Side-chain swaps in an antibody Fv against a stress-response A/B barrel protein

The target is Stress-response A/B barrel domain-containing protein: MIRHIVFFTAKDEAGIDQIVEGLSILTSIPYARRLEIALNRKSDQLGNDIDVVVYGEFDSESDLAAYKSHDLYREAIRRVRPLRELRLAADYEPSTDVHFAGTSGVGQIARPRRPPGRG

The starting Fv, numbered sequentially along each chain: VH: QVQLQQSGPRLVRPSQTLSLTCAISGDSITKPFLTWSWIRQSPSRGLEWLGRTIAYFGGYNDYAVSVKSRITVNPDTSRNQFTLQLNSVTPEDTALYYCARINNLQGRGGGPFDYWGQGTLVTVSS VL: QSALTQPASVSGSPGQSITISCTGTSSDIGYYNHISWYQQHPDKAPKVLLYEVSKRASGVSSRFSGSKSGNTASLTISGLQAEDQADYHCSSYIPNEISVFGGGTKLTVL

The predicted pose of the binder on its target:
Amino acid sequence: MIRHIVFFTAKDEAGIDQIVEGLSILTSIPYARRLEIALNRKSDQLGNDIDVVVYGEFDSESDLAAYKSHDLYREAIRRVRPLRELRLAADYEPSTDVHFAGTSGVGQIARPRRPPGRG
Amino acid sequence: QVQLQQSGPRLVRPSQTLSLTCAISGDSITKPFLTWSWIRQSPSRGLEWLGRTIAYFGGYNDYAVSVKSRITVNPDTSRNQFTLQLNSVTPEDTALYYCARINNLQGRGGGPFDYWGQGTLVTVSS
Amino acid sequence: QSALTQPASVSGSPGQSITISCTGTSSDIGYYNHISWYQQHPDKAPKVLLYEVSKRASGVSSRFSGSKSGNTASLTISGLQAEDQADYHCSSYIPNEISVFGGGTKLTVL
């Protein structure tokens, strides 16, 4: 399973709701096991710059790729790009073989391979 | 408060086009996160999703594979309604037809259908 | 047509608990958590009970609960009441079909 997280900042605060509206179409794209769009609660002490969060779960890289190549994904980008300042994304695989200390041996946390080249 | 009101003919002859309208009150068809579907029900097939429109996106549509060649769903944002057209009907298209809404904030594109129209029984017979 | 299998009928007495199953494949029930349950009384439209496997829709009694194990989703009705007599439908998500329904289950309250 791949967890896909995207953070957005708005160029100005008035655009945050418009970013959410533009991103809302992503919830109509198939292929995700789960897809959520939410405002940052802004409750952290060290940093609250992020305005909008997209969280997705995908069982395979082919599902994630199909999601990103969908016409609605392209349209969401088109609507959000003029409103956002930053887009930061991370994809990771949760560990499936973690064993807590005090019961038996320790599982190994899987590390994703570094992708070749950055686009 | 949100209501989906259906209208359209209840008797259609084979080879003709089945046309139904779903009028929305208490909300806007173009509100973000909402999608609008047609679903039918028959004793032999149960509930069957037919197609949807994403009206706030200028009418992006998805159709069930079984009817894709014959179906059109059209939003009419000025009248706050959407329509079903099913071409070249046969007696197998006899069913109780519903329009329904999905609010993607509660789930994802495949459900839940949180508001339904009252249903329109359409009979296709010669 | 229906990719999801439900028993055609179930029955129970007032006050009992009953469970309705909805069995699919790893590509619908097993894979996605977008499983919903609908109650349908005669001559009425379906009404959503549960979504996301186990979340209750607004105004739905806590007597209705849901779960999933492997490729089977389950609706449990505790404290069965006469007004629970209805048809019950499950649904799940499939990318090319948006929503797939079970065949429906007629619940009879004895």
């Amino acid at each position: 399973m791949i967890r896909h997280i995207v953070f957005f900042t708005a160029k100005d605060e008035a655009g945050i709701d418009q970013i959410v509206e533009g991103l809302s179409i992503l919830t109509s794209i198939p292929y995700a096991r789960r897809l959520e769009i939410a405002l940052n609660r802004k409750s952290d002490q060290l940093g609250n710059d992020i305005d909008v969060v997209v969280y997705g779960e995908f069982d395979s890289e082919s599902d994630l790729a199909a999601y990103k190549s969908h016409d609605l994904y392209r349209e969401a980008i088109r609507r959000v790009r003029p409103l956002r300042e930053l887009r930061l994304a991370a994809d990771y695989e949760p560990s499936t073989d973690v064993h807590f200390a005090g019961t038996s041996g320790v599982g190994q946390i899987a590390r994703p391979r570094r992708p070749p080249g950055r686009g | 408060q949100v209501q989906l009101q259906q209208s359209g003919p209840r008797l259609v002859r084979p080879s003709q086009t089945l046309s139904l309208t779903c009028a929305i009150s208490g909300d806007s068809i173009t509100k973000p996160f909402l999608t609008w579907s047609w679903i039918r029900q028959s004793p032999s097939r149960g509930l069957e999703w037919l197609g949807r429109t994403i009206a706030y996106f200028g009418g992006y549509n998805d159709y069930a594979v079984s009817v894709k060649s014959r179906i059109t769903v059209n939003p009419d944002t000025s009248r706050n309604q959407f329509t079903l057209q099913l071409n070249s009907v046969t007696p197998e298209d006899t069913a109780l037809y519903y329009c329904a809404r999905i609010n993607n904030l509660q789930g994802r594109g495949g459900g839940p259908f949180d508001y339904w129209g009252q249903g329109t029984l359409v009979t296709v017979s010669s | 047509q229906s990719a999801l299998t439900q028993p055609a009928s179930v029955s129970g007495s007032p006050g009992q608990s009953i469970t309705i199953s909805c069995t699919g494949t790893s590509s619908d029930i097993g894979y996605y958590n977008h499983i919903s349950w609908y109650q349908q009384h005669p001559d009425k439209a379906p009404k959503v009970l549960l979504y996301e496997v186990s979340k209750r829709a607004s105004g739905v009694s806590s007597r209705f609960s849901g779960s999933k194990s492997g490729n089977t989703a389950s609706l449990t009705i505790s404290g069965l009441q006469a007004e629970d007599q209805a048809d019950y439908h499950c649904s799940s998500y499939i990318p090319n079909e948006i929503s797939v329904f079970g065949g429906g289950t007629k619940l009879t309250v004895l």

Every verdict on binding, like every structure, comes from computation rather than measurement.

1. VH Tyr60Thr + VH Asn104Leu is expected to reduce affinity greatly. In the parent sequence, VH Tyr60 rests against target His70 and Leu72, while VH Asn104 touches target Thr27 and hydrogen-bonds to Ser28. Threonine is shorter and leucine's side chain cannot hydrogen-bond, so either swap could hurt, but the candidate cannot be placed reliably.

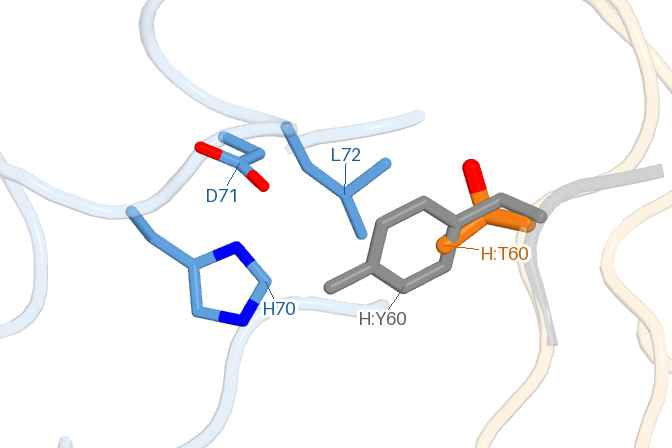
VH Tyr60Thr overlaid on the parent pose near target His70, Asp71 and Leu72, with the old side chain gray, the new orange and the target blue. These views use one predicted model apiece and draw its polar contacts as dashes; a bond that most other predictions lack is treated as absent in the text.

2. With VH Phe33Ser, predicted affinity falls sharply. The phenyl ring in CDR-H1 lies across target Val20, Ser24, Thr27 and Ile37. The new pose is uncertain, but a small polar serine probably cannot cover this partly hydrophobic patch.

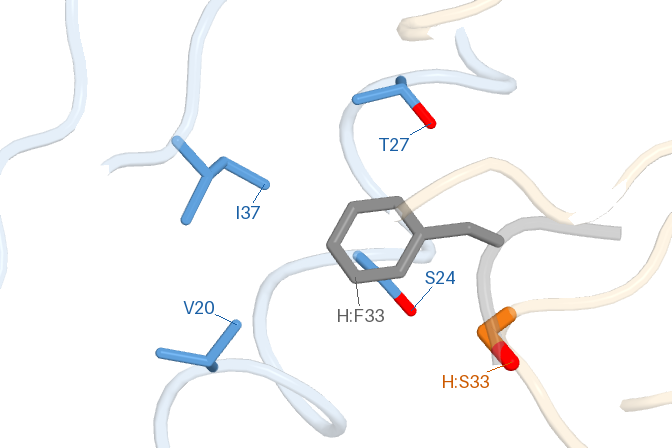
VH Phe33Ser with target Val20, Ser24, Thr27 and Ile37.

3. VH Phe57Val + VL Tyr31Arg is expected to enhance affinity greatly. Valine keeps the hydrophobic contacts with target Ile25 and Leu72 and drops those with charged Glu75 and Arg79. Where VL Tyr31 only grazed the target, arginine forms salt bridges with target Asp59 and Asp63, and its backbone hydrogen-bonds to Arg33. Charge complementarity plausibly helps, though neither swap is tested alone. Both enter the parent sequence.

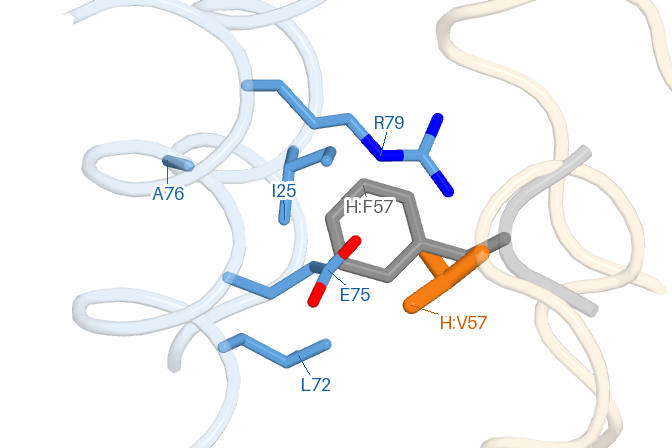
VH Phe57Val with target Ile25, Leu72, Glu75 and Arg79.

4. For VH Ala55Pro + VH Asn104Ser, predicted affinity falls steeply. Serine still hydrogen-bonds to target Thr27 but lacks asparagine's bond to Ser28. VH position 55 makes no lasting contact in either form, although proline could strain CDR-H2. Either swap may be responsible.

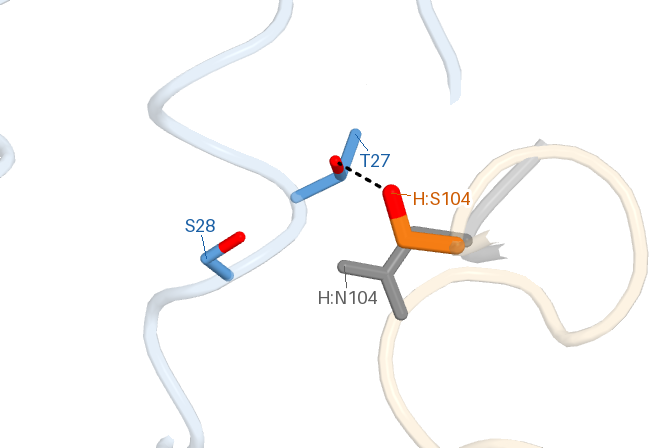
VH Asn104Ser beside target Thr27 and Ser28.

5. VH Gly109Ser makes predicted affinity rise. Glycine hardly reached target Thr27; serine sits against it and hydrogen-bonds to the backbone of target Leu35 through both main chain and side chain. Backbone bonds also appear between VH Gly107 and target Ile37, and between VL Asn33 and target Arg33. VH Asn104 trades its bond to target Ser28 for one to Thr27. Serine seems to align CDR-H3 along the target strand, and it is carried forward.

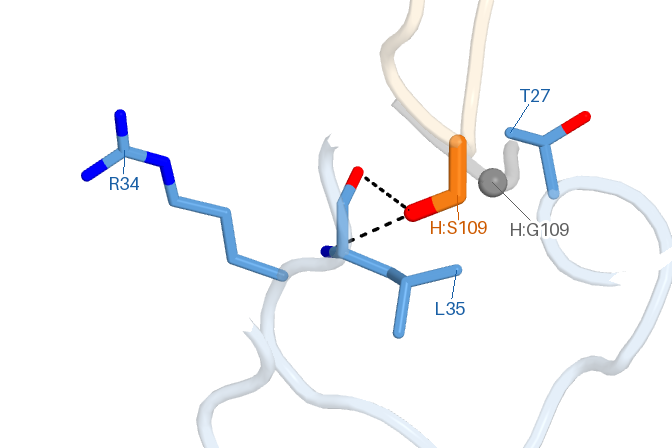
VH Gly109Ser with target Thr27, Arg34 and Leu35.

6. VH Arg108Thr leaves predicted affinity about the same. Arginine forms a salt bridge with target Glu36 but also lies near positively charged Arg34. Threonine still touches Glu36, and giving up an attraction and a repulsion together may balance out. The parent sequence keeps arginine.

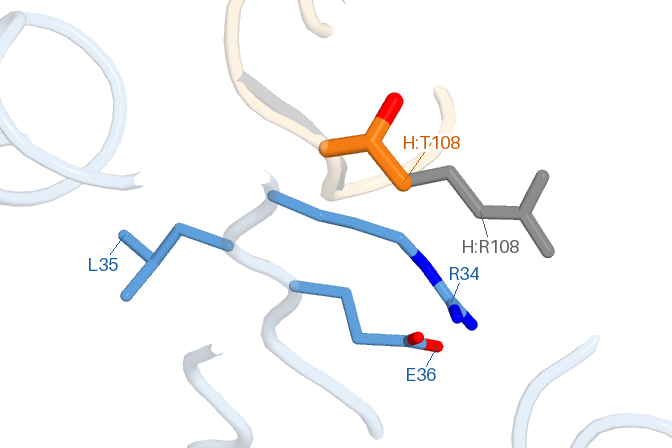
VH Arg108Thr near target Arg34, Leu35 and Glu36.

7. VH Pro32Asp + VH Val57Gly is expected to reduce affinity severely. No dependable pose emerges, so only the old contacts offer clues. Aspartate would put a negative charge where proline meets target Glu21, and glycine removes the side chain covering target Ile25 and Leu72.

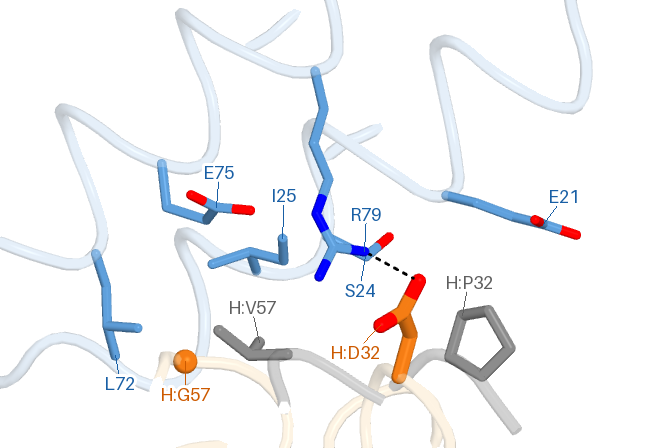
VH Pro32Asp + VH Val57Gly with target Glu21, Ile25 and Leu72.

8. With VL Asn33Trp + VL His34Trp, predicted affinity falls. Both tryptophans contact target Arg33, and VL Trp34 hydrogen-bonds to its backbone, but the main-chain pairing made by VL Asn33 disappears. VL Tyr32 also leaves target Tyr31 and Ala32, suggesting that the added bulk displaces CDR-L1.

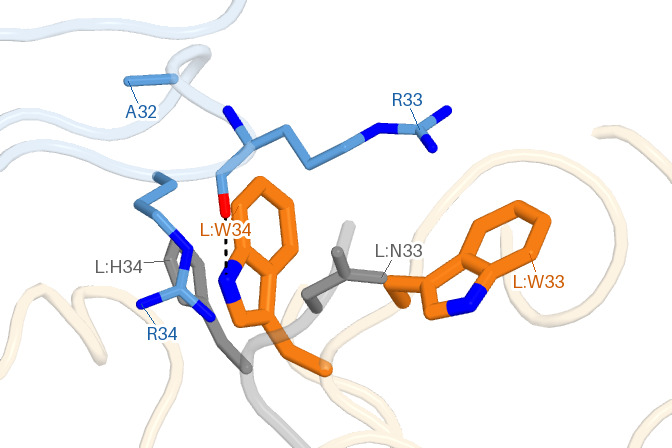
VL Asn33Trp + VL His34Trp with target Ala32, Arg33 and Arg34.

9. VH Gly107Trp + VL Tyr93Ile is expected to reduce affinity. Tryptophan finds no stable partner, and CDR-H3 loses its backbone pairing with target Ile37 and Leu35. Isoleucine merely brushes target Pro30, whereas tyrosine lay against it and bonded to the Ser28 backbone. Both sites may contribute.

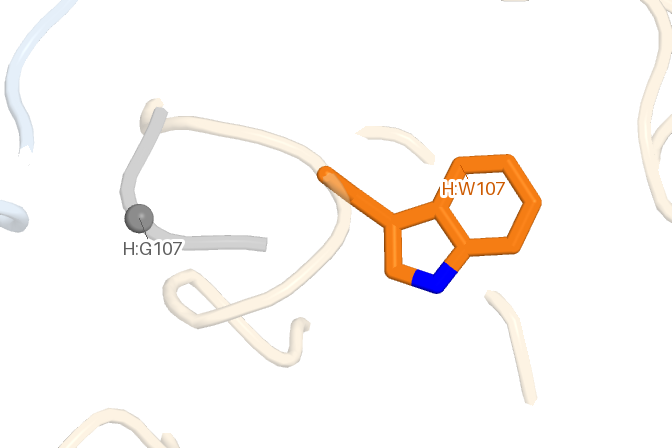
VH Gly107Trp, with the parent overlaid on the new pose and no target residue near enough to draw.

10. After VH Ser109Thr, predicted affinity falls. Threonine retains a hydroxyl, yet the hydrogen bonds to target Leu35 vanish, leaving only faint contacts around Thr27 and the strand. Its extra methyl group, branching close to the backbone, probably prevents the snug approach that serine allows.

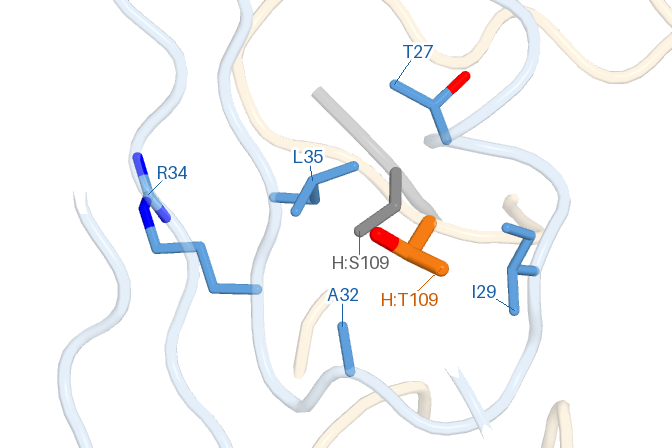
VH Ser109Thr among target Thr27, Ile29, Ala32, Arg34 and Leu35.

11. VH Gly107Tyr + VH Ser109Arg brings a large fall in predicted affinity. Tyrosine makes no consistent contact, and arginine reaches target Pro30 and the Ile29 backbone instead of Leu35. The bonds to target Leu35 and Ile37 are gone, which suggests that this stretch of CDR-H3 needs small residues.

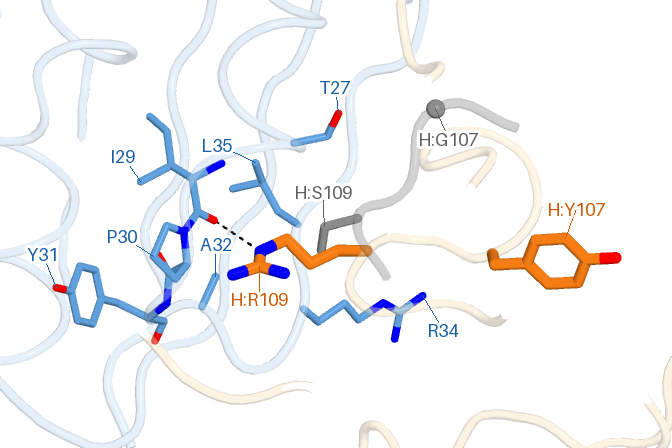
VH Gly107Tyr + VH Ser109Arg with target Thr27, Ile29, Pro30 and Leu35.

12. VL Tyr32Asn is expected to reduce affinity. The tyrosine ring leans on target Tyr31 and Ala32, whereas asparagine only skims Arg33. VH Asn104 also loses contacts with target Thr27. New contacts elsewhere apparently do not make up for the missing ring.

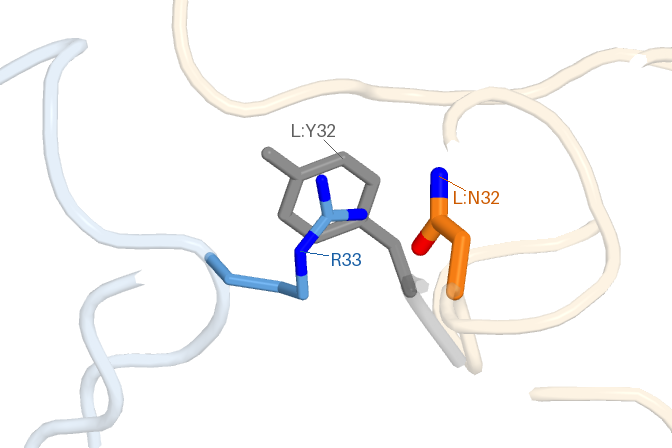
VL Tyr32Asn near target Arg33, with the parent overlaid on the new pose.

13. With VH Pro32Ala + VL Tyr93Phe, predicted affinity rises. Alanine touches target Glu21 as proline did. Phenylalanine gives up the hydrogen bond to the target Ser28 backbone but lies along Ser28, Ile29 and Pro30, while VH Arg108 loses both its salt bridge to target Glu36 and its closeness to Arg34. Broader ring packing or a more relaxed CDR-H1 could explain the gain. Both swaps join the parent sequence.

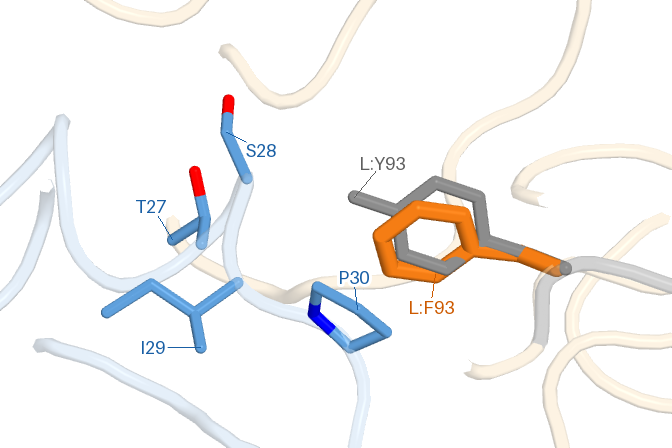
VL Tyr93Phe with target Ser28, Ile29 and Pro30.

14. VH Ala32Leu + VH Ser109Ile is expected to reduce affinity greatly. Leucine keeps the contact with target Glu21. Isoleucine touches target Thr27 and Arg34 but makes no bonds to Leu35, and VH Phe33 slips off target Val20. Isoleucine branches like threonine, so it is a likely cause, although leucine may share the blame.

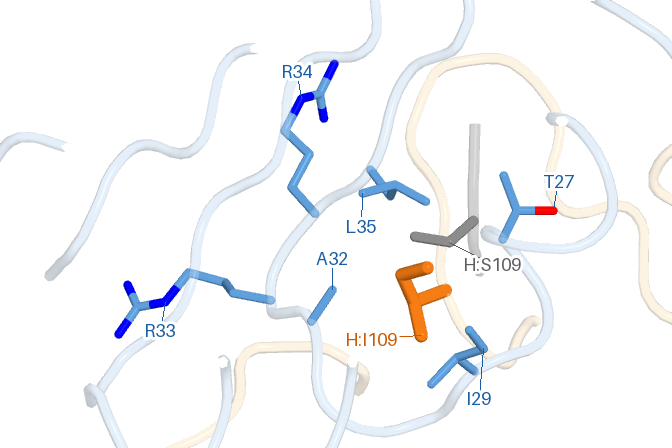
VH Ser109Ile with target Thr27, Arg34 and Leu35.

15. For VL His34Tyr + VL Phe93Tyr, predicted affinity falls sharply. The hydrogen bond from VL position 34 moves from the backbone of target Arg33 to that of Ala32, and packing at VL position 93 shrinks to target Pro30 alone. VH Tyr56 also loses contacts with target Glu21 and Arg79, so the pair may shift how the whole Fv sits.

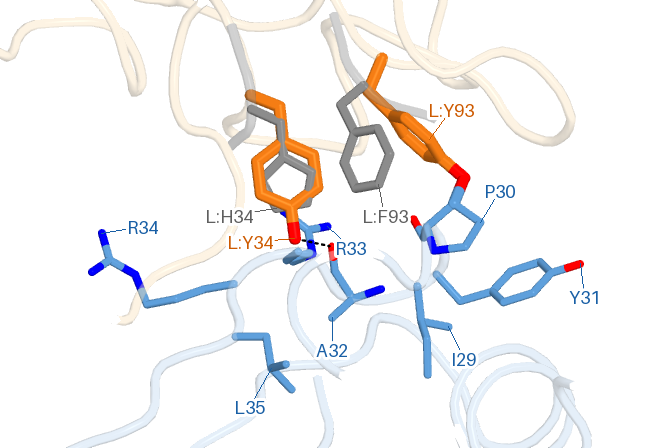
VL His34Tyr + VL Phe93Tyr with target Ile29, Pro30, Ala32 and Arg33.

16. VL Tyr32Leu is expected to reduce affinity. Tyrosine's packing against target Tyr31 and Ala32 gives way to glancing contacts with Pro30, Ala32 and Arg33, and VH Tyr56 again loses contacts with target Glu21 and Arg79. Since polar asparagine and hydrophobic leucine both fall short, the ring's reach and flat shape probably matter.

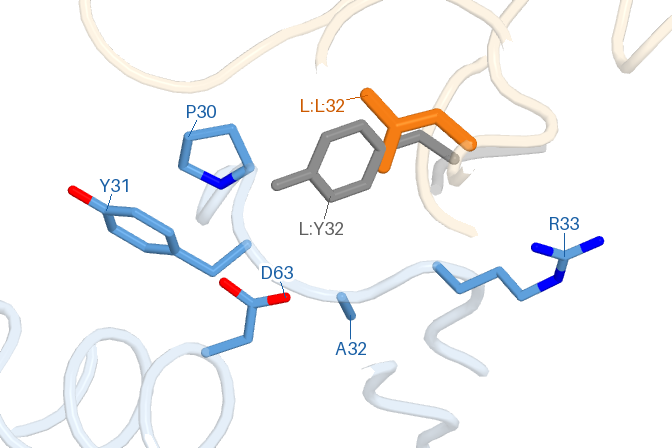
VL Tyr32Leu with target Pro30, Tyr31, Ala32 and Arg33.

Candidate 13 is the best overall, with predicted affinity far above the start and a confidently modelled interface. It carries VH Pro32Ala + VH Phe57Val + VH Gly109Ser + VL Tyr31Arg + VL Tyr93Phe.

Its sequence: VH: QVQLQQSGPRLVRPSQTLSLTCAISGDSITKAFLTWSWIRQSPSRGLEWLGRTIAYVGGYNDYAVSVKSRITVNPDTSRNQFTLQLNSVTPEDTALYYCARINNLQGRSGGPFDYWGQGTLVTVSS VL: QSALTQPASVSGSPGQSITISCTGTSSDIGRYNHISWYQQHPDKAPKVLLYEVSKRASGVSSRFSGSKSGNTASLTISGLQAEDQADYHCSSFIPNEISVFGGGTKLTVL

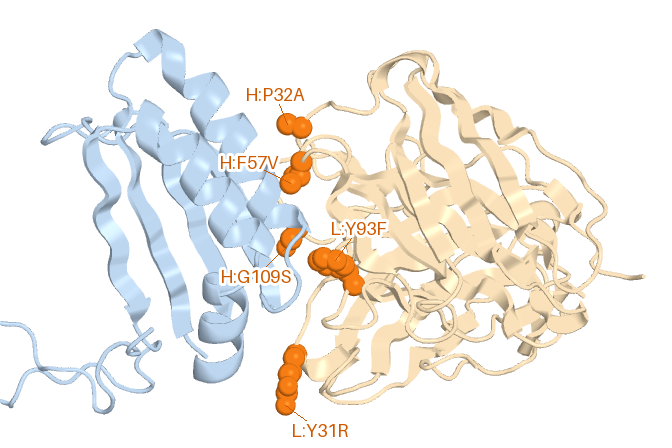
The final complex, with the target pale blue, the binder pale orange and side chains that differ from the start as orange spheres.

Against this target, the predictions favor backbone pairing along the strand from Arg33 to Ile37, made by VH Gly107, VH Ser109 and VL Asn33. The clearest preference is at VH position 109, where small, unbranched, polar serine outperforms both glycine and threonine. Neighboring VH position 108 accepts either arginine or threonine.

They also favor aromatic rings at VH Phe33, over target Val20 and Ile37, and at VL Tyr32, against target Tyr31 and Ala32. Paired swaps give less direct support for VL Phe93 along target Ser28 to Pro30, compact hydrophobic VH Val57 on target Ile25 and Leu72, hydrogen-bonding VH Asn104 at target Thr27, and positive VL Arg31 facing target Asp59.

The changes to avoid, by these predictions, are removing the rings at VH position 33 or VL position 32 and branching the side chain at VH position 109. Bulk at VH positions 107 and 109 or VL positions 33 and 34, and an acidic residue beside target Glu21, also look unfavorable, though each appears only alongside another swap.